# Sequence changes in a minibinder against serine acetyltransferase

Target, serine acetyltransferase from Gammaproteobacteria: MLDDFRADVRRLKAQPGYRGIAWWMLDQSFWVILTYRVLASARGTPLHAPVRILEKFAEFVFKCYVPTTATIGPGLVIWHAFGIIVNGKTRIGANCTLYARVCIGNRWPGDGTPVIGDNVTIGTGACIFGPVVIPDNYVVKANAVLTPASFARSANPPSHPEPSTGVAS

Starting binder: SAREEKAVENTLDSLKTMSPENRADFIAQLREFAKGSPKYGYLYKEVIKRMDPKELADAMRRIAEAAAQ

All structures and binding outcomes here were computed, not measured, and should be read as predictions.

## M18W + L43V

The predicted affinity with M18W + L43V trailed that of the starting sequence. Binder loop residue Met18 had rested against target Gly112 and Pro131, while binder Leu43 grazed target Val115. The candidate could not be placed reliably, so crowding by the rigid tryptophan remained a guess.

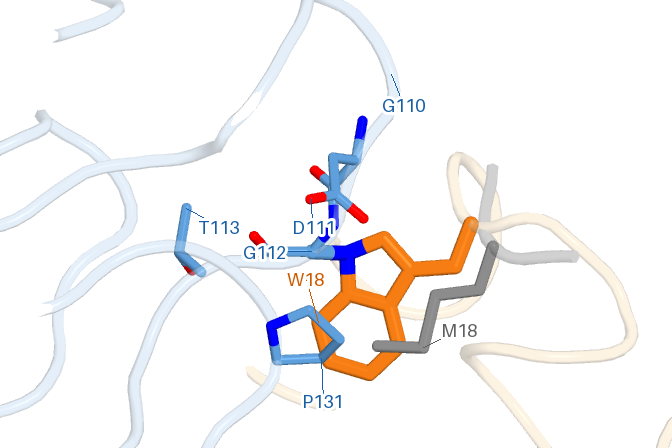
M18W, with the old side chain gray, the new one orange, and target residues including Gly112 and Pro131 blue. Dashes in these pictures mark polar contacts in a single prediction; a bond that most other predictions lack is treated as absent in the text.

## Q29F + E32G

The Q29F + E32G candidate was predicted to bind less strongly and had no dependable pose. Binder Gln29 had hydrogen-bonded to the backbone of target Val133, which a phenylalanine side chain cannot do. Binder Glu32 had no steady contact, but glycine may have loosened helix 2.

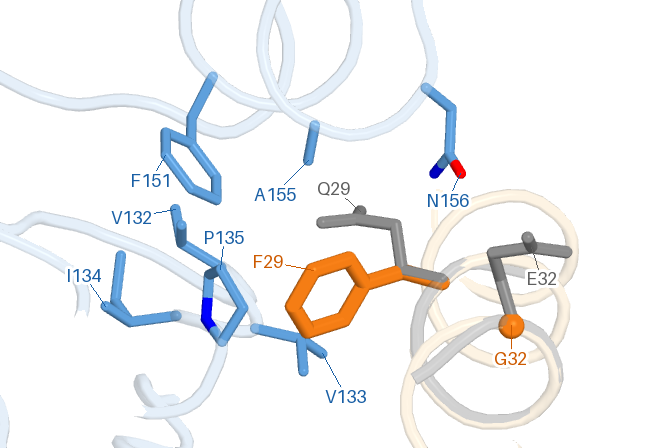
Q29F + E32G overlaid on the parent pose, near target Val133 and Phe151.

## R3G + F33Y

With R3G + F33Y, the parent sequence was expected to remain the better binder. Glycine removed the helix 1 side chain that had formed a salt bridge with target Asp4 and touched target Thr71 and Gly73. Binder Phe33 had lain against target Val133 and Pro135; its replacement's contacts were uncertain.

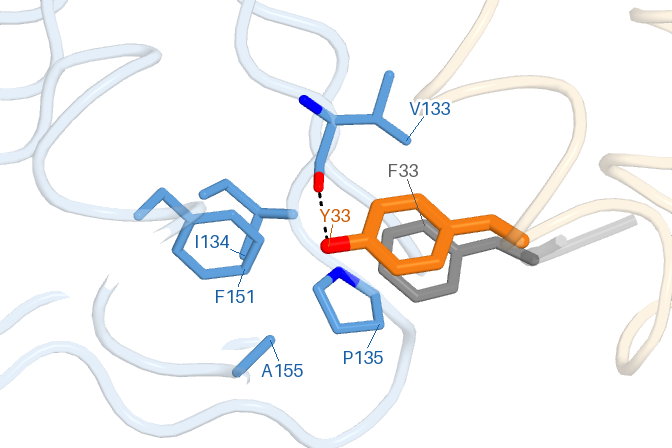
F33Y beside target Val133, Ile134 and Pro135.

## R3Y + N22D + F33Y

R3Y + N22D + F33Y came out ahead in the predictions and became the parent sequence. Binder Asp22, in helix 2, formed salt bridges with target Arg107 and Arg153, despite the like charge of target Asp111 nearby. Binder Tyr3 kept contact with target Thr71, and binder Tyr33 added target Ile134 to its packing. The new charge pairing was a plausible cause, although no change was isolated.

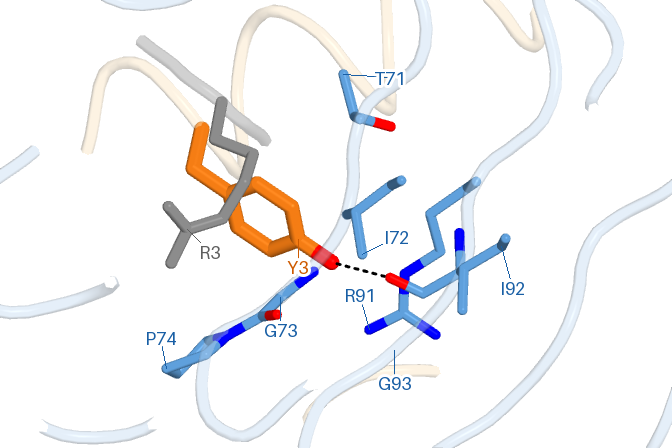
R3Y beside target Thr71, Ile72 and Gly73.

## D22M + F26M

The short version for D22M + F26M: far worse predicted binding. No credible complex emerged. The binder lost the charge facing target Arg107, along with its Phe26 ring, which had covered target Val115, Pro131 and Val133. Flexible methionine may have filled that hydrophobic patch poorly.

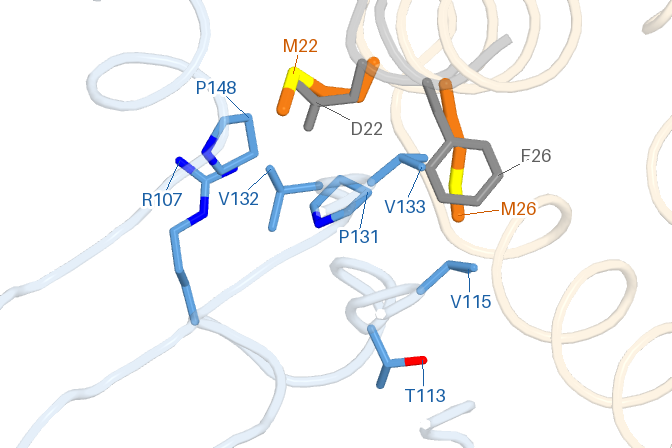
D22M + F26M near target Arg107, Val115, Pro131 and Val133.

## E21I + D25G

The computed effect of E21I + D25G was roughly neutral, and the parent sequence stayed. Both helix 2 positions lost their salt bridges to target Arg153, as did binder Asp22. Pairing with that arginine therefore appeared to contribute little.

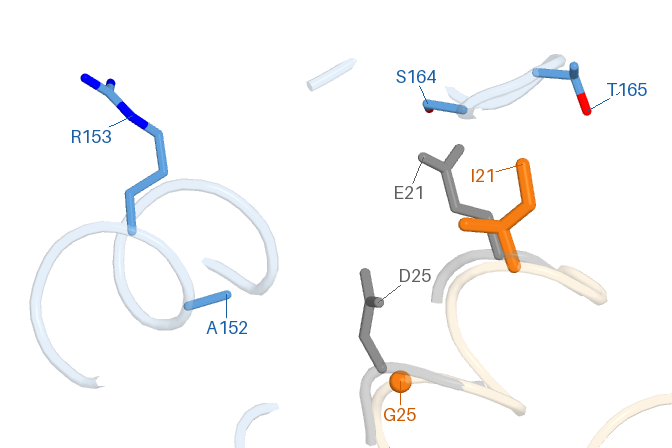
E21I + D25G near target Ala152 and Arg153.

## N10M + D25E + F26L

The modelled affinity with N10M + D25E + F26L fell far below that of the parent sequence, and the binder's placement became uncertain. Binder Asn10 had touched target Lys89, and binder Asp25 had paired with target Arg153. Glutamate kept that charge, whereas leucine removed the binder's aromatic face at position 26.

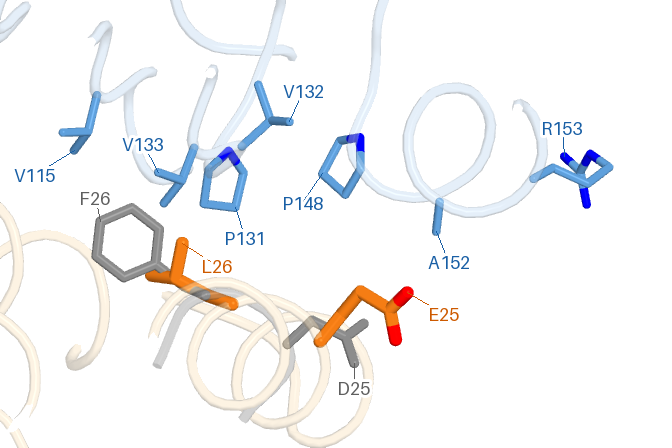
D25E + F26L near target Val115, Val133 and Arg153.

## D25E + F26L

The D25E + F26L candidate was predicted to bind far less strongly, again without a trustworthy pose. The loss thus did not require N10M. Since binder position 25 had tolerated glycine, removing Phe26 was the likelier cause.

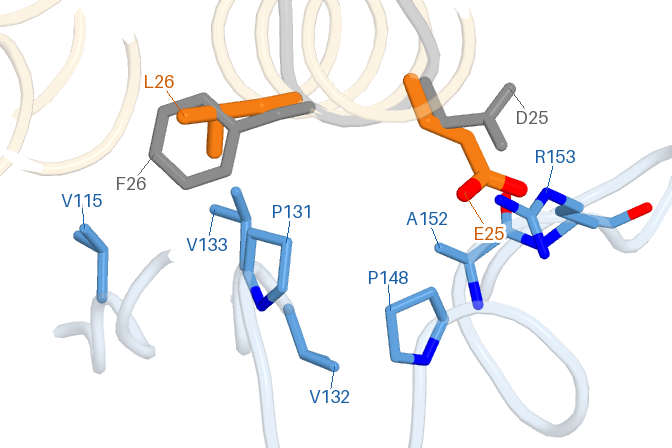
D25E + F26L overlaid on the parent pose, near target Pro131, Val133 and Arg153.

## D22N + F26M

Against D22N + F26M, the parent sequence was expected to be much the better binder. No reliable interface was modelled. Asparagine could not form a salt bridge with target Arg107, but the starting binder had docked with Asn22, which again cast suspicion on losing its Phe26.

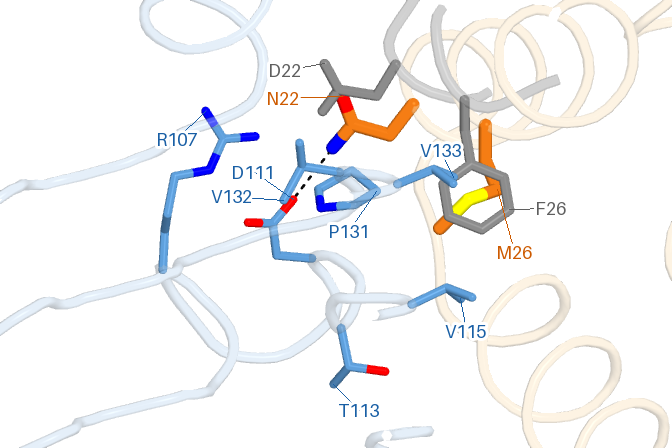
D22N + F26M near target Arg107, Asp111 and Val115.

## Y3F + Q29V

Y3F + Q29V came out far behind in the predictions, with no settled binding mode. Binder position 3 kept a ring for target Thr71 but lost its hydroxyl. Valine at binder position 29 could not reproduce the hydrogen bond to target Val133, and its branched shape may have strained the helix.

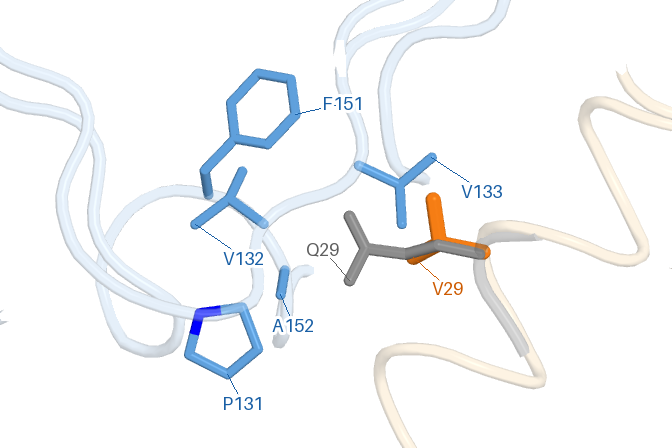
Q29V overlaid on the parent pose, near target Val133 and Ala152.

## A7Q + L30F + Y33F

In short, A7Q + L30F + Y33F gave much worse predicted binding. Binder Ala7 had sat against target Arg91, and binder Leu30 had brushed target Val133, so larger residues may have crowded either spot. The starting binder had already accommodated Phe33. The pose was too uncertain to decide among them.

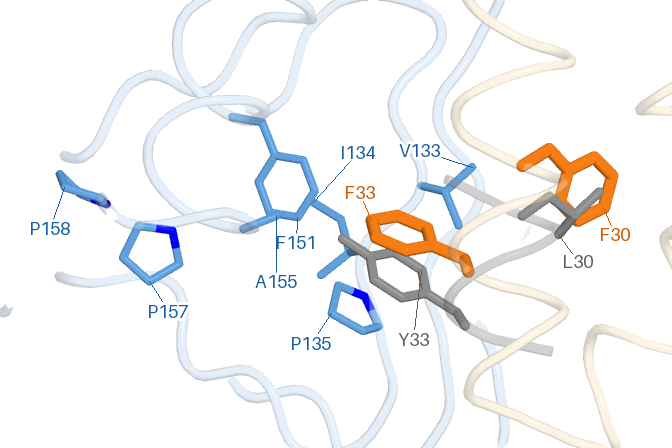
L30F + Y33F near target Val133, Pro135 and Phe151.

## Q29I + Y40F

The computed effect of Q29I + Y40F was a reduction in binding. Much of the packing survived, but binder position 29 lost its hydrogen bond to the backbone of target Val133. Binder position 40, in helix 3, lost those to target Gly117 and Ile134. Nonpolar contact apparently failed to compensate at one or both sites.

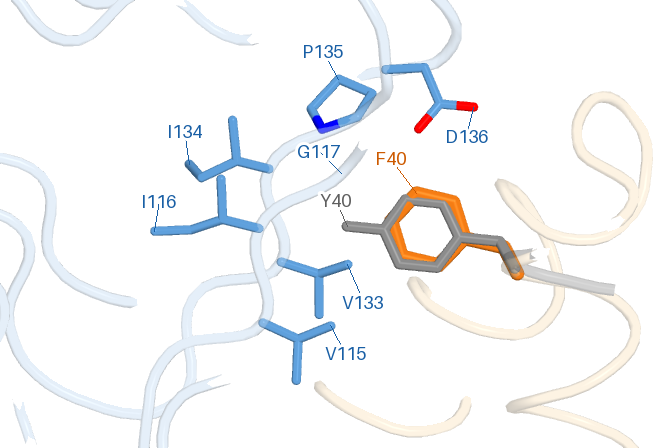
Y40F beside target Gly117, Val133 and Ile134.

## N10Q + K39R

The predicted affinity with N10Q + K39R exceeded that of the parent sequence, and both changes were kept. Binder Asn10 had only leaned on target Lys89; glutamine, one carbon longer, hydrogen-bonded to target Thr71 and the backbone of target Thr69. Binder Arg39 preserved the salt bridge with target Asp118 and added packing against it. Either could have helped.

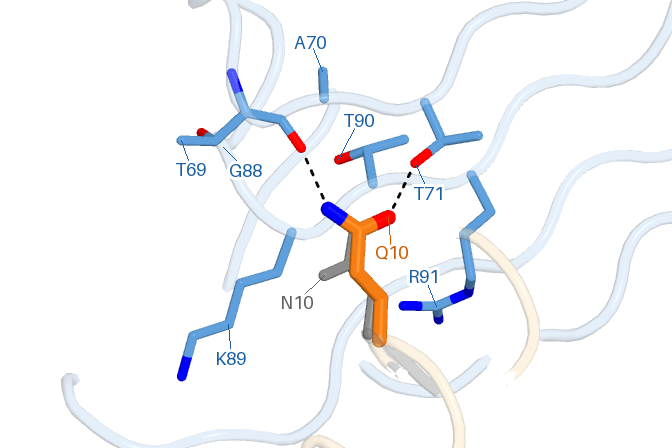
N10Q beside target Thr69, Thr71 and Lys89.

## Y3W + Q10F + D13Y

The Y3W + Q10F + D13Y candidate was expected to bind far more weakly and found no convincing position on the target. It gave up binder Gln10's hydrogen-bonding amide and added bulk along helix 1. The polar surface around target Thr71 and Lys89 probably suited these rings poorly.

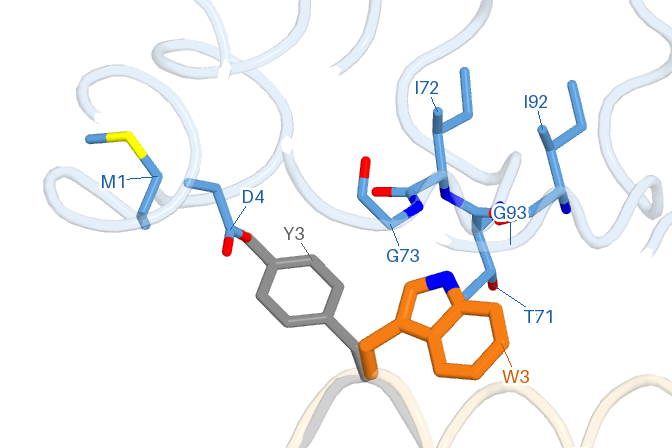
Y3W overlaid on the parent pose, near target Asp4, Thr71 and Ile72.

## D22E + R39M

D22E + R39M left the parent sequence the better predicted binder by a wide margin. Binder Glu22 still paired with target Arg107 but no longer touched target Pro131. Binder Met39 traded the salt bridge with target Asp118 for contact with target Arg91 and Gly117. Either loss might have mattered.

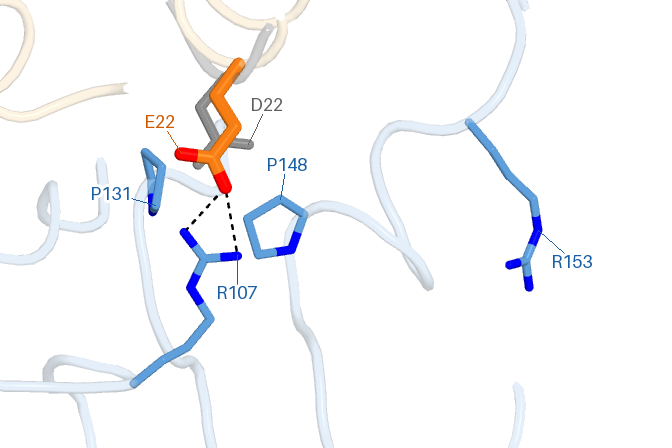
D22E near target Arg107 and Pro131.

## D22Y + Y40F

D22Y + Y40F finished far behind in the modelling. Binder Tyr22 touched target Pro148 and hydrogen-bonded to target Arg107, but the salt bridge was gone. Binder Phe40 lost the hydrogen bonds to the target backbone. A neutral ring may have been a poor substitute for the acid facing the arginine.

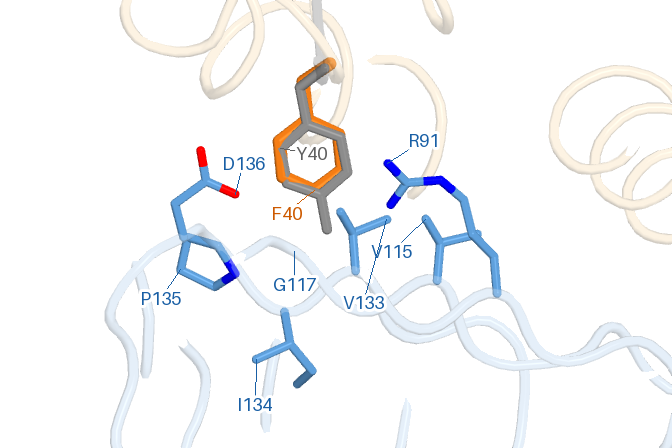
Y40F among target Val115, Gly117 and Ile134.

## S14D + Y40L

The short version for S14D + Y40L: far better predicted binding, and both changes were kept. Binder Asp14, in helix 1, retained serine's hydrogen bond to the backbone of target Thr113. It also bonded to that threonine's side chain, touched target Gly112 and formed a salt bridge with target Arg91.

Binder Leu40 lost tyrosine's hydrogen bonds and touched only target Gly117, while binder Gln29, Leu30 and Leu43 gained packing on target Val132, Val133 and Val115, respectively. Tyrosine was thus dispensable in this combination. The new salt bridge, closer seating around a smaller side chain, or both may have explained the gain.

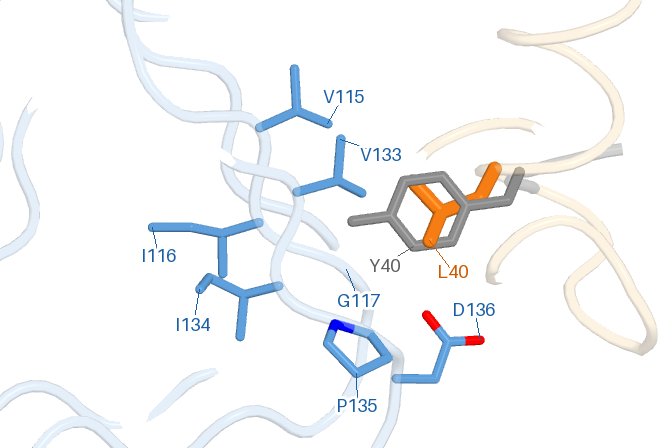
Y40L near target Val115, Gly117 and Val133.

## The final design

The best design carried R3Y + N10Q + S14D + N22D + F33Y + K39R + Y40L and was predicted to bind far better than the start, with a confidently modelled interface.

Final sequence: SAYEEKAVEQTLDDLKTMSPEDRADFIAQLREYAKGSPRLGYLYKEVIKRMDPKELADAMRRIAEAAAQ

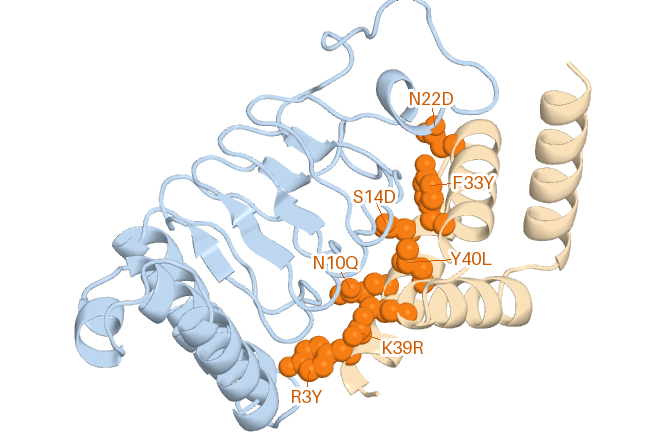
The final complex, with the target pale blue, the binder pale orange, and side chains that differ from the start as orange spheres.

## What this target wants from a binder

The predictions favored a hydrophobic center over target Val115, Pro131, Val133 and Pro135, supplied by binder Phe26 with Met18, Leu30, Tyr33 and Leu43. Around it they favored complementary charges: short acids at binder positions 14 and 22 for target Arg91 and Arg107, and arginine at binder position 39 for target Asp118. Glutamines at binder positions 10 and 29 reached exposed target backbone. Binder Tyr3 and Leu40 were favored too, though only seen alongside other changes.

The predictions disfavored candidates that replaced binder Phe26, made position 10 or 29 nonpolar, or removed the charge at 22 or 39, although none of these changes was tried alone. Salt bridges to target Arg153 appeared optional.